# Designing an antibody against an ArsR-family transcriptional regulator from Actinomycetes

Target sequence: MSASAGLSPAATRDTQDLAKVLRVIADPVRLQLIALLADAPDQEACVCDLVEGTGLTQPTISHHLKKIHEVGLLDRERRGVWVYYRLRDGAMDAVAQQFSALGRPGA

Starting antibody Fv, numbered sequentially along each chain: VH: QVQLQQPGTDLVKPGASVKLSCKASGYDFEDLQMHWVKQRPGQGLEWIGNIYSDDDEINQNEKFKNKATLTVDKSSSTAYMHLSSLTSEDSAVYYCAILDDGYKYWGQGTTLTVSS VL: DIVMTQSQKFMSTSVGDRVSVTCKASQNIEKRLAWYQQKPGQSPKALIYSATNRRSGVPDRFTGSGSGTDFTLTISDVQSEDLTEYFCEQLDVLPLTFGGGTKLEIK

Structure prediction before any mutation:
């Protein structure tokens, strides 16, 4: 519903939602975690496996994953005593499309 | 500093019930999983179950399904395990423990004695 | 249920020696294993998590190794306070299960 000739109320709301996501992922640790999830089988991992990939403590990783999850980029599931996070299908593509659309006239 | 406070001993009669307590301090109680473990002399350790403090979700060893009931009280930062229909086989040390980072932080344990 | 076997119930050693305590899982548990020390009349204390990671504050002489089904806790330069009981816990599959324990004794 983007207007080809100018700004609309829907475009303003979309930029607020996009800004919230961008503020969360504008963090090198969070980008690293997203990349690790994207490369993992089925785009998922438990927090314990991500410790080896980052060198960070498990509480630190859990904190970052909760923040990424809160903006809708991850799914979260308990399996036994472990917490698994999964990168939602198409979530990063959707962010990229919204971001690219800002730079195009009349998009 | 995480601390788990358990009563040191409890003495009960066969057929009775008991409610064991475990008070947590120095940890965010709203974001933990509390575990309970039974240890009898010379018999090793048996996992009873866990409860998540945020939503009260429980996983329980089938062996203890009709013996133990796990609850949490967020307002007092206390986890409870209710043991029913006590027999001499229930005499043991019962530990509460928080599982974090792939290992347990253990309380000091409550020694339960079931005797006439 | 996953059976955790510590084949040696007792091991004799001397102060200054190197000793290895073993733990075998009845199926692949990846690295989802912790090692605990328990002194008489005390609650267990964690030494190693995720099979190989030393808990903060644990002396460097304690080393965990292994993955899959075969795990080892190695104590180099054994001290008198190390002459106590050690057991493993698998954290992969519910119900969580423990090894039977290995007690280190003075030779």

All structures and binding effects here are model predictions, and experiments might show something different.

## Design 1

Is complex formation favoured or disfavoured by mutating heavy glutamate 30 to aspartate and tyrosine 52 to tryptophan?

Prediction: Favoured, so this becomes the current lead. In CDR-H2, Tyr52 lies against target Arg78 and hydrogen-bonds to the Gly80 backbone. Tryptophan gives up that bond but covers Val81 and Val83 as well as Arg78. Position 30 makes no lasting contact either way, so the broader ring is the likelier cause.

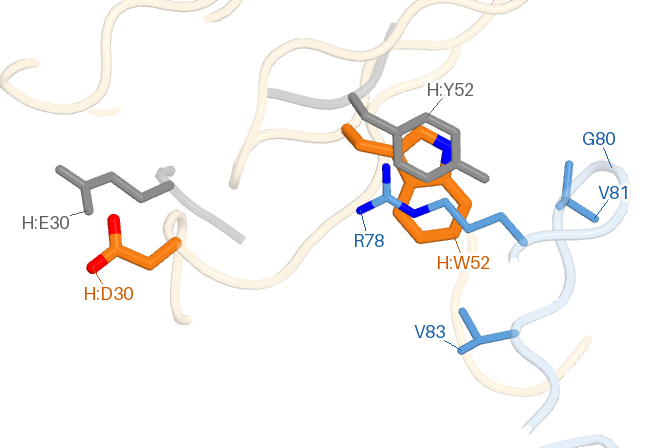
Heavy Tyr52 to tryptophan and Glu30 to aspartate, with old side chains gray, new ones orange, and target Arg78, Gly80, Val81 and Val83 blue. Dashes in these pictures mark polar contacts in a single prediction; a bond that most other predictions lack is treated as absent in the text.

## Design 2

Is a variant with light arginine 32 to threonine and leucine 91 to tyrosine worth pursuing?

Prediction: No, it binds worse. Both new side chains rest against target Trp82, but threonine loses the hydrogen bond from Arg32 in CDR-L1 to target Tyr84, probably for lack of reach.

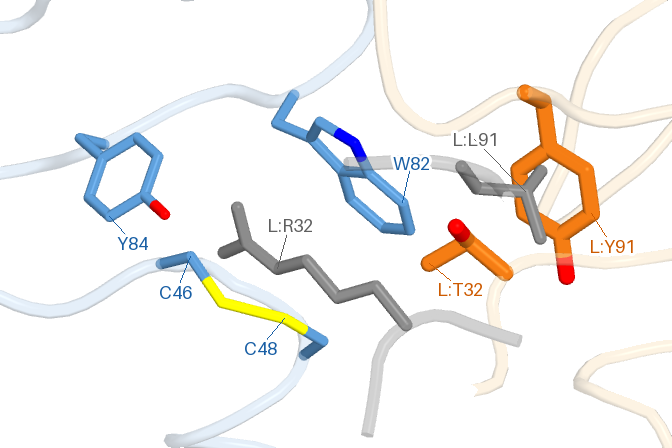
Light Arg32 to threonine and Leu91 to tyrosine, with target Trp82 and Tyr84.

## Design 3

Do heavy aspartate 55 to serine, light leucine 91 to arginine and light leucine 94 to lysine strengthen or weaken binding?

Prediction: They weaken it greatly, and the complex cannot be modelled reliably. The mutations remove a salt bridge to target Arg78 and add positive charge to CDR-L3 beside the uncharged target Gly80 and Trp82. Either could be costly.

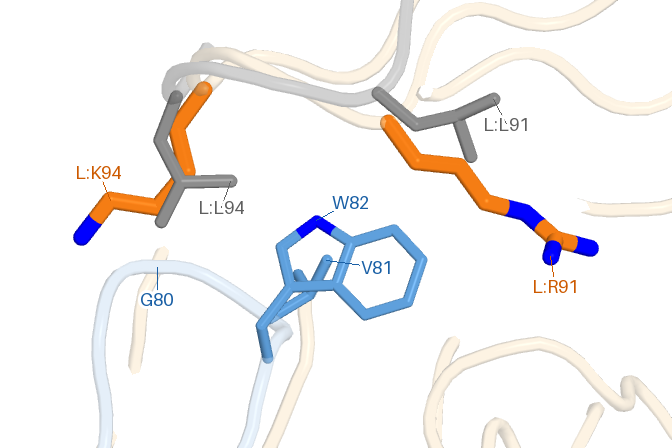
Light Leu91 to arginine and Leu94 to lysine, with target Gly80, Val81 and Trp82.

## Design 4

Does binding strengthen with heavy aspartate 28 to glutamine, phenylalanine 29 to alanine and methionine 34 to isoleucine, plus light asparagine 53 to lysine?

Prediction: Yes, and all four mutations join the current lead. Light Lys53 turns a glancing contact with target Glu52 into a salt bridge. Heavy Ala29 and Tyr27 now meet target Pro59, Gln28 grazes it, and Asp30 pairs with target Lys66, while Ile34 makes no stable contact. Removing the bulky phenylalanine may let CDR-H1 settle against the target helix.

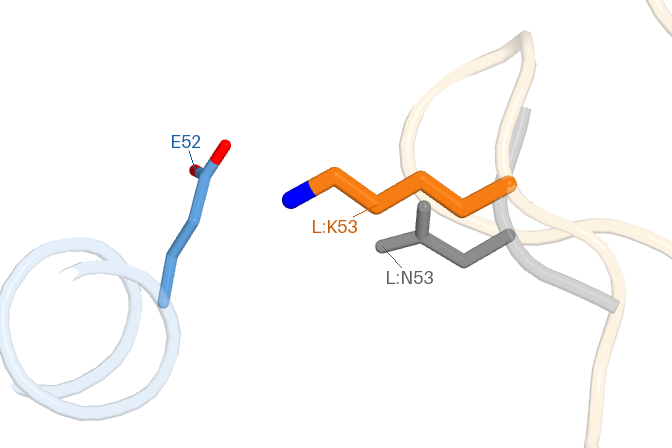
Light Asn53 to lysine, with target Glu52.

## Design 5

Is complex formation favoured by heavy aspartate 30 to arginine and aspartate 100 to arginine, with light leucine 94 to isoleucine and leucine 96 to serine?

Prediction: It is disfavoured. Heavy Asp30 bonds to target His63 and Lys66, whereas arginine brings a probably repulsive charge near Lys66 and Lys67. Light Ser96 also loses contact with target Val81. Added packing by heavy Arg100 and light Ile94 apparently cannot compensate.

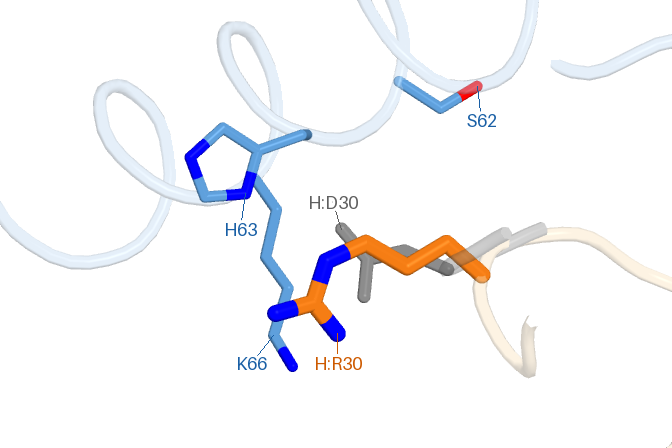
Heavy Asp30 to arginine, with target Ser62, His63 and Lys66.

## Design 6

Is a variant with heavy alanine 29 to valine and glycine 102 to threonine, plus light leucine 91 to threonine and leucine 96 to valine, worth pursuing?

Prediction: No, binding declines. Heavy Val29 still meets target Pro59 and light Thr91 adds packing, but the shorter light Val96 hardly reaches target Val81. Heavy Thr102 loses a faint contact with target Trp82. Heavy Asp31 also loses its hydrogen bonds to target Gln58 and Ser62, which may matter more.

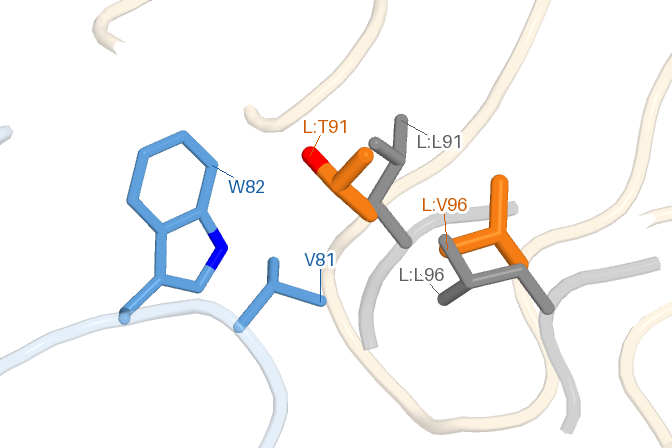
Light Leu91 to threonine and Leu96 to valine, with target Val81 and Trp82.

## Design 7

Do heavy aspartate 31 to serine, aspartate 55 to glutamine, asparagine 59 to glutamate and aspartate 100 to threonine strengthen or weaken binding?

Prediction: They weaken it. Ser31 drops the bonds to target Gln58 and Ser62, and neutral Gln55 cannot form the salt bridge to target Arg78. Glu59 and Thr100 only skim the surface. Heavy Asp30 and Asp54 lose their salt bridges too, suggesting that the acidic residues support one another.

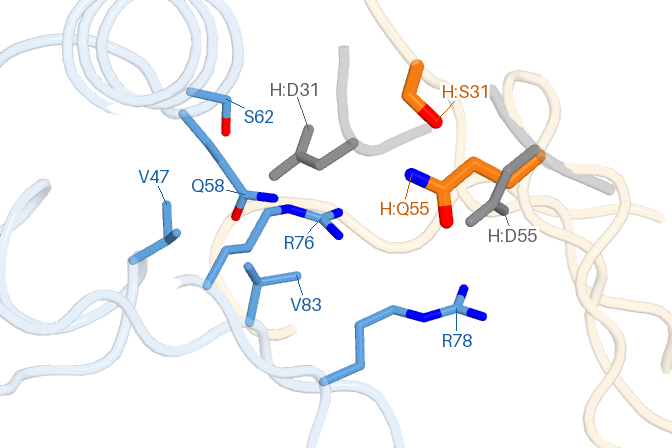
Heavy Asp31 to serine and Asp55 to glutamine, with target Gln58, Ser62, Arg76 and Arg78.

## Design 8

Do light leucine 94 to glutamine and leucine 96 to isoleucine strengthen binding?

Prediction: No, binding stays about the same, and the current lead stands. Gln94 keeps contact with target Gly80 and extends to Val81, against which Ile96 packs as leucine does. These positions seem to accept substitutes that still cover the target loop.

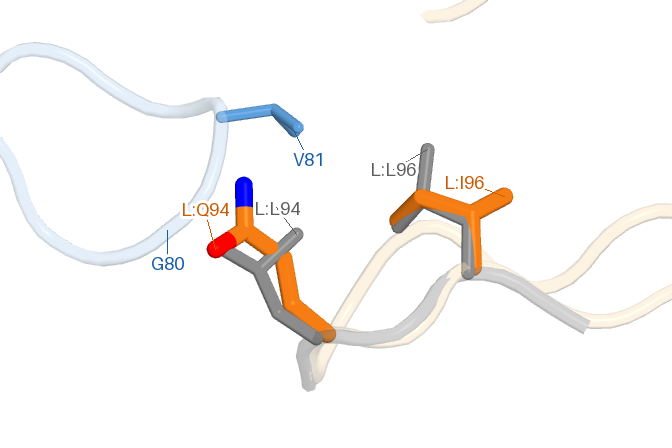
Light Leu94 to glutamine and Leu96 to isoleucine, with target Gly80 and Val81.

## Design 9

Is complex formation favoured by heavy aspartate 55 to leucine and leucine 99 to phenylalanine, with light arginine 32 to tyrosine and leucine 96 to proline?

Prediction: It is strongly disfavoured. Heavy Leu55 touches target Arg78 without pairing with its charge, light Tyr32 loses the bond to target Tyr84, and light Pro96 only brushes target Val81. Heavy Phe99 adds packing on target Trp82, but this apparently cannot replace the lost polar bonds.

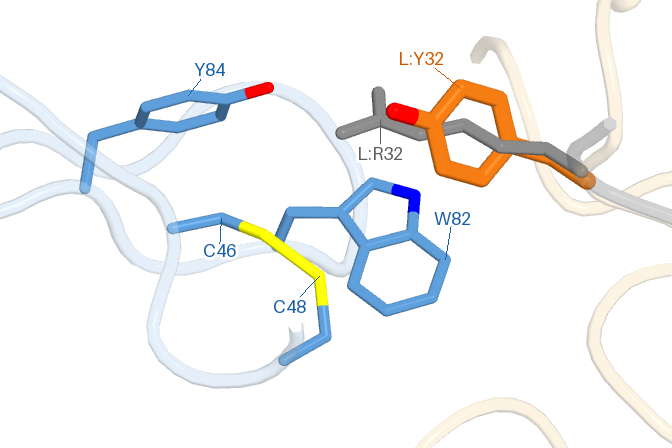
Light Arg32 to tyrosine, with target Trp82 and Tyr84.

## Design 10

Is a variant with heavy glutamine 33 to lysine and leucine 99 to arginine worth pursuing?

Prediction: No, it binds far worse, with no dependable binding arrangement. In the current lead, both residues pack against target Val81, and Gln33 hydrogen-bonds to its backbone. Burying positive charges around a valine is probably expensive.

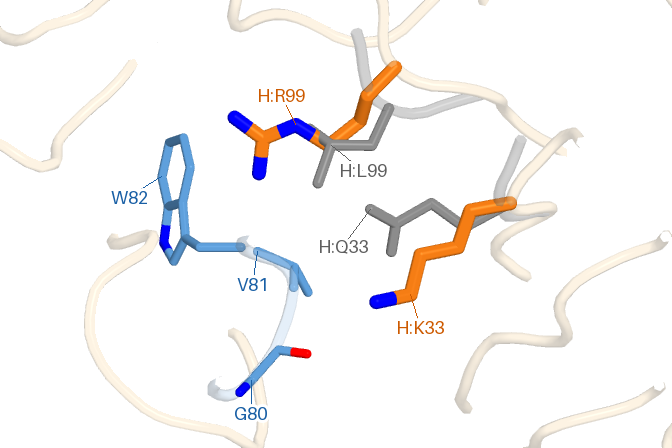
Heavy Leu99 to arginine and Gln33 to lysine, overlaid on the earlier pose, with target Gly80, Val81 and Trp82.

## Design 11

Do heavy tryptophan 52 to glycine, light arginine 32 to asparagine and light leucine 96 to isoleucine strengthen or weaken binding?

Prediction: They weaken it sharply, leaving the antibody's placement uncertain. Glycine removes the ring covering target Arg78, Val81 and Val83, and asparagine may be too short to reach target Tyr84. Light Ile96, tolerated in design 8, is the least likely cause.

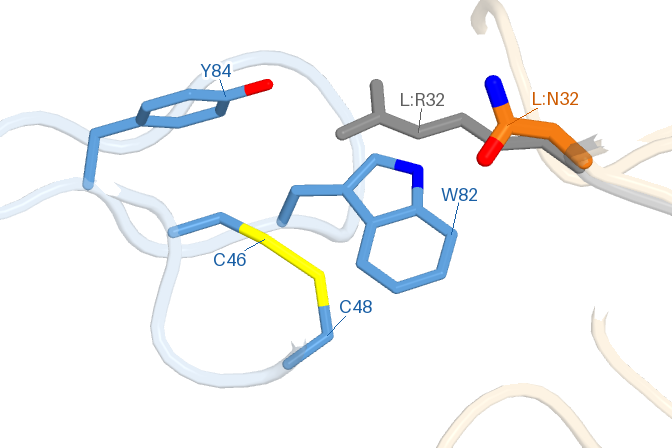
Light Arg32 to asparagine, overlaid on the earlier pose, with target Trp82 and Tyr84.

## Design 12

Do heavy aspartate 30 to glycine, asparagine 50 to threonine and asparagine 59 to leucine strengthen binding?

Prediction: No, binding gets weaker. Gly30 gives up target His63 and Lys66, and Thr50 loses a slight contact with target Val81, though Leu59 packs on target Gly80. Heavy Tyr27 and Ala29 leave target Pro59 while heavy Asp31 turns toward target Arg76 and Arg78, suggesting that CDR-H1 has lost an anchor.

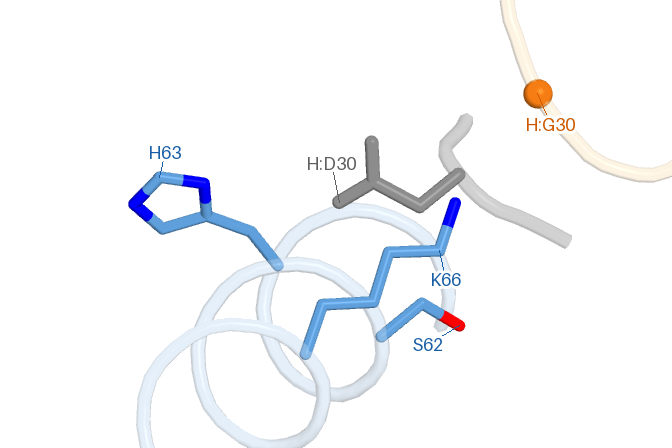
Heavy Asp30 to glycine, with target Ser62, His63 and Lys66.

## Design 13

Is complex formation favoured by heavy alanine 29 to phenylalanine, isoleucine 34 to methionine and tryptophan 52 to tyrosine?

Prediction: It is disfavoured. All three restore starting residues. Tyr52 regains its bond to the target Gly80 backbone but uncovers Val81 and Val83. Phe29 loses target Pro59, and heavy Asp30 loses target Lys66. This supports the readings of designs 1 and 4 without separating the mutations.

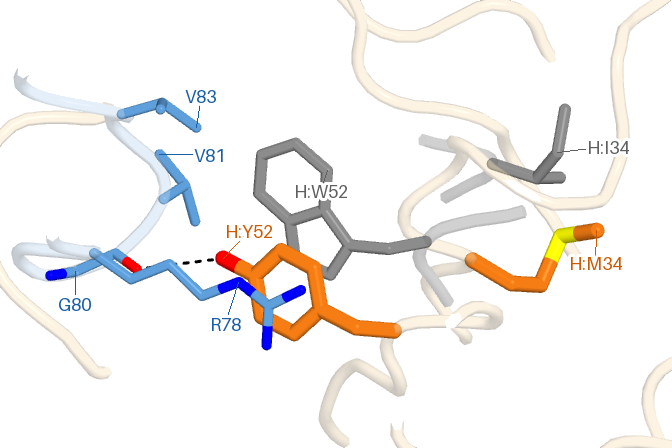
Heavy Trp52 to tyrosine and Ile34 to methionine, with target Arg78, Gly80, Val81 and Val83.

## Design 14

Is a variant with heavy serine 53 to valine, aspartate 56 to glycine and lysine 104 to arginine worth pursuing?

Prediction: Yes, it binds better and becomes the current lead. None of these positions holds a stable target contact before or after, so contacts do not explain the gain. An effect on the shape of CDR-H2 or CDR-H3 is possible.

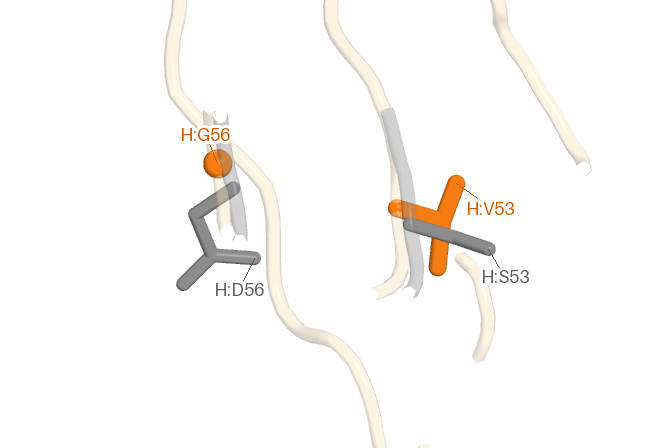
Heavy Ser53 to valine and Asp56 to glycine, with no target residue near enough to draw.

## Design 15

Do heavy tyrosine 27 to tryptophan, aspartate 30 to threonine, glutamine 33 to methionine and aspartate 100 to glutamate strengthen or weaken binding?

Prediction: They weaken it greatly. Trp27 loses target Pro59, Thr30 touches target Lys66 without a salt bridge, and Met33 packs on target Val81 without bonding to its backbone. Glu100 gains packing on target Gln58, probably a poor exchange for these CDR-H1 interactions.

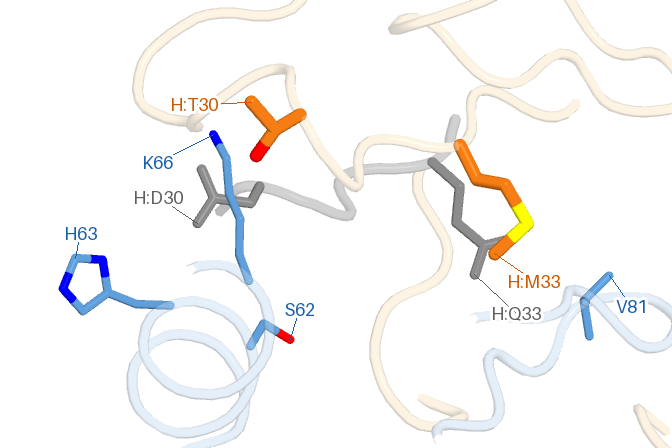
Heavy Asp30 to threonine and Gln33 to methionine, with target His63, Lys66 and Val81.

## Design 16

Do heavy leucine 99 to isoleucine, heavy aspartate 100 to threonine and light arginine 32 to leucine strengthen binding?

Prediction: No, binding gets much weaker. The heavy substitutions keep similar contacts, and light Leu32 still lies against target Trp82, but it cannot hydrogen-bond to Tyr84. That loss may contribute, along with heavy Ala29 and Asp30 losing their packing and salt bridge to target Pro59 and Lys66, respectively.

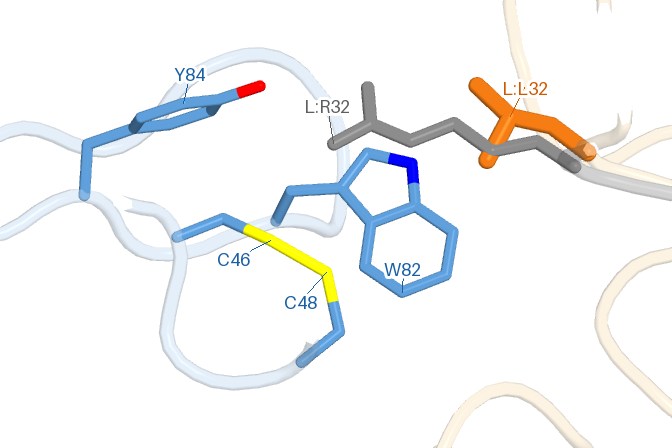
Light Arg32 to leucine, with target Trp82 and Tyr84.

## Design 17

Is complex formation favoured by heavy glutamine 33 to tryptophan, tryptophan 52 to phenylalanine and aspartate 101 to methionine?

Prediction: It is strongly disfavoured, and no trustworthy complex emerges. Trp33 may crowd target Val81 where glutamine bonds to the backbone, and Phe52 offers a smaller ring. Met101 replaces a CDR-H3 residue that fits against target Cys48 and Val51 and bonds through its backbone to Gln58.

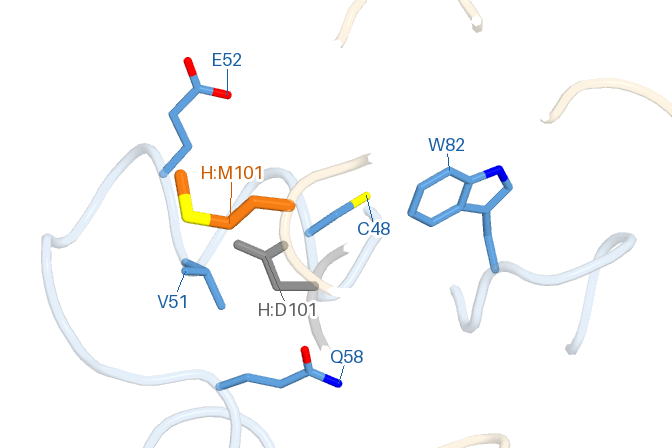
Heavy Asp101 to methionine, with target Cys48, Val51 and Gln58.

## Design 18

Is a variant with heavy aspartate 30 to glycine and light leucine 91 to phenylalanine worth pursuing?

Prediction: No, it binds worse. Light Phe91 keeps its backbone bond to target Trp82 and adds packing there. As in design 12, however, heavy Gly30 loses target His63 and Lys66, and its neighbours lose Pro59 and Gln58, again suggesting that Asp30 anchors the loop.

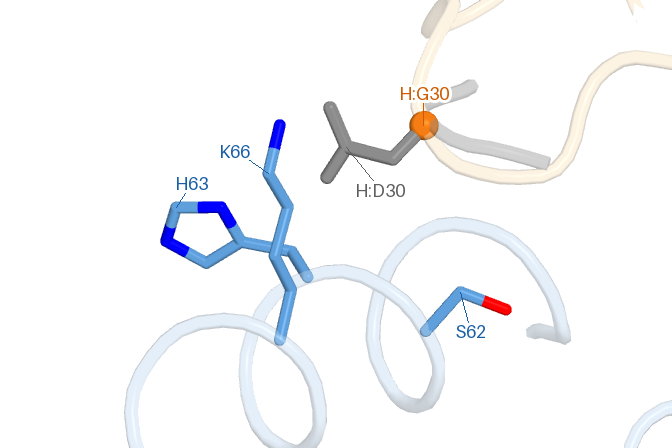
Heavy Asp30 to glycine, with target Ser62, His63 and Lys66.

## The overall lead

Design 14, which also carries the mutations of designs 1 and 4, is the best, with predicted binding far stronger than at the start and a confidently modelled interface.

Final sequence: VH: QVQLQQPGTDLVKPGASVKLSCKASGYQADDLQIHWVKQRPGQGLEWIGNIWVDDGEINQNEKFKNKATLTVDKSSSTAYMHLSSLTSEDSAVYYCAILDDGYRYWGQGTTLTVSS VL: DIVMTQSQKFMSTSVGDRVSVTCKASQNIEKRLAWYQQKPGQSPKALIYSATKRRSGVPDRFTGSGSGTDFTLTISDVQSEDLTEYFCEQLDVLPLTFGGGTKLEIK

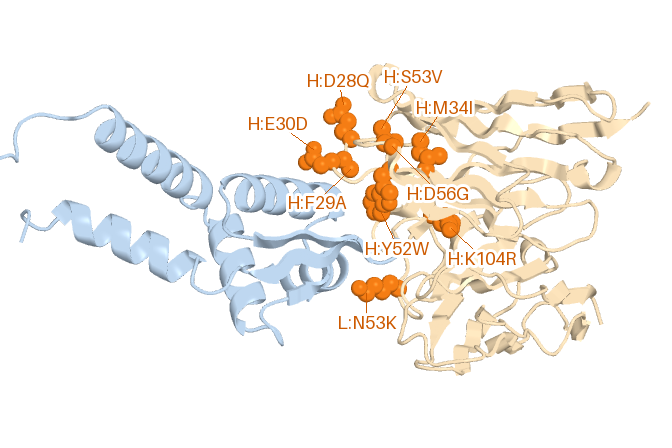
The final complex, with the target pale blue, the antibody pale orange and side chains differing from the start as orange spheres.

## What this target wants

Mutations come in groups, so each position's role is inferred. Around target Val81, the predictions favor a broad aromatic ring at heavy 52, aliphatic side chains at heavy 99 and light 96, and heavy Gln33 bonding to the backbone. Beside target Trp82, they favor light Arg32 reaching Tyr84 and light Leu91 bonding through its backbone. Heavy Asp101 fits against target Cys48 and Val51.

They also favor complementary charges: heavy Asp54, Asp55 and Glu57 around target Arg78, heavy Asp30 at target Lys66, and light Lys53 at target Glu52. Along the target helix, heavy Tyr27 and a small Ala29 meet Pro59, and heavy Asp31 bonds to Gln58 and Ser62.

The predictions argue against adding positive charge near target Lys66 or Val81, shrinking heavy Trp52, and trading the polar bonds of heavy Asp30, Gln33, Asp55 or light Arg32 for packing alone.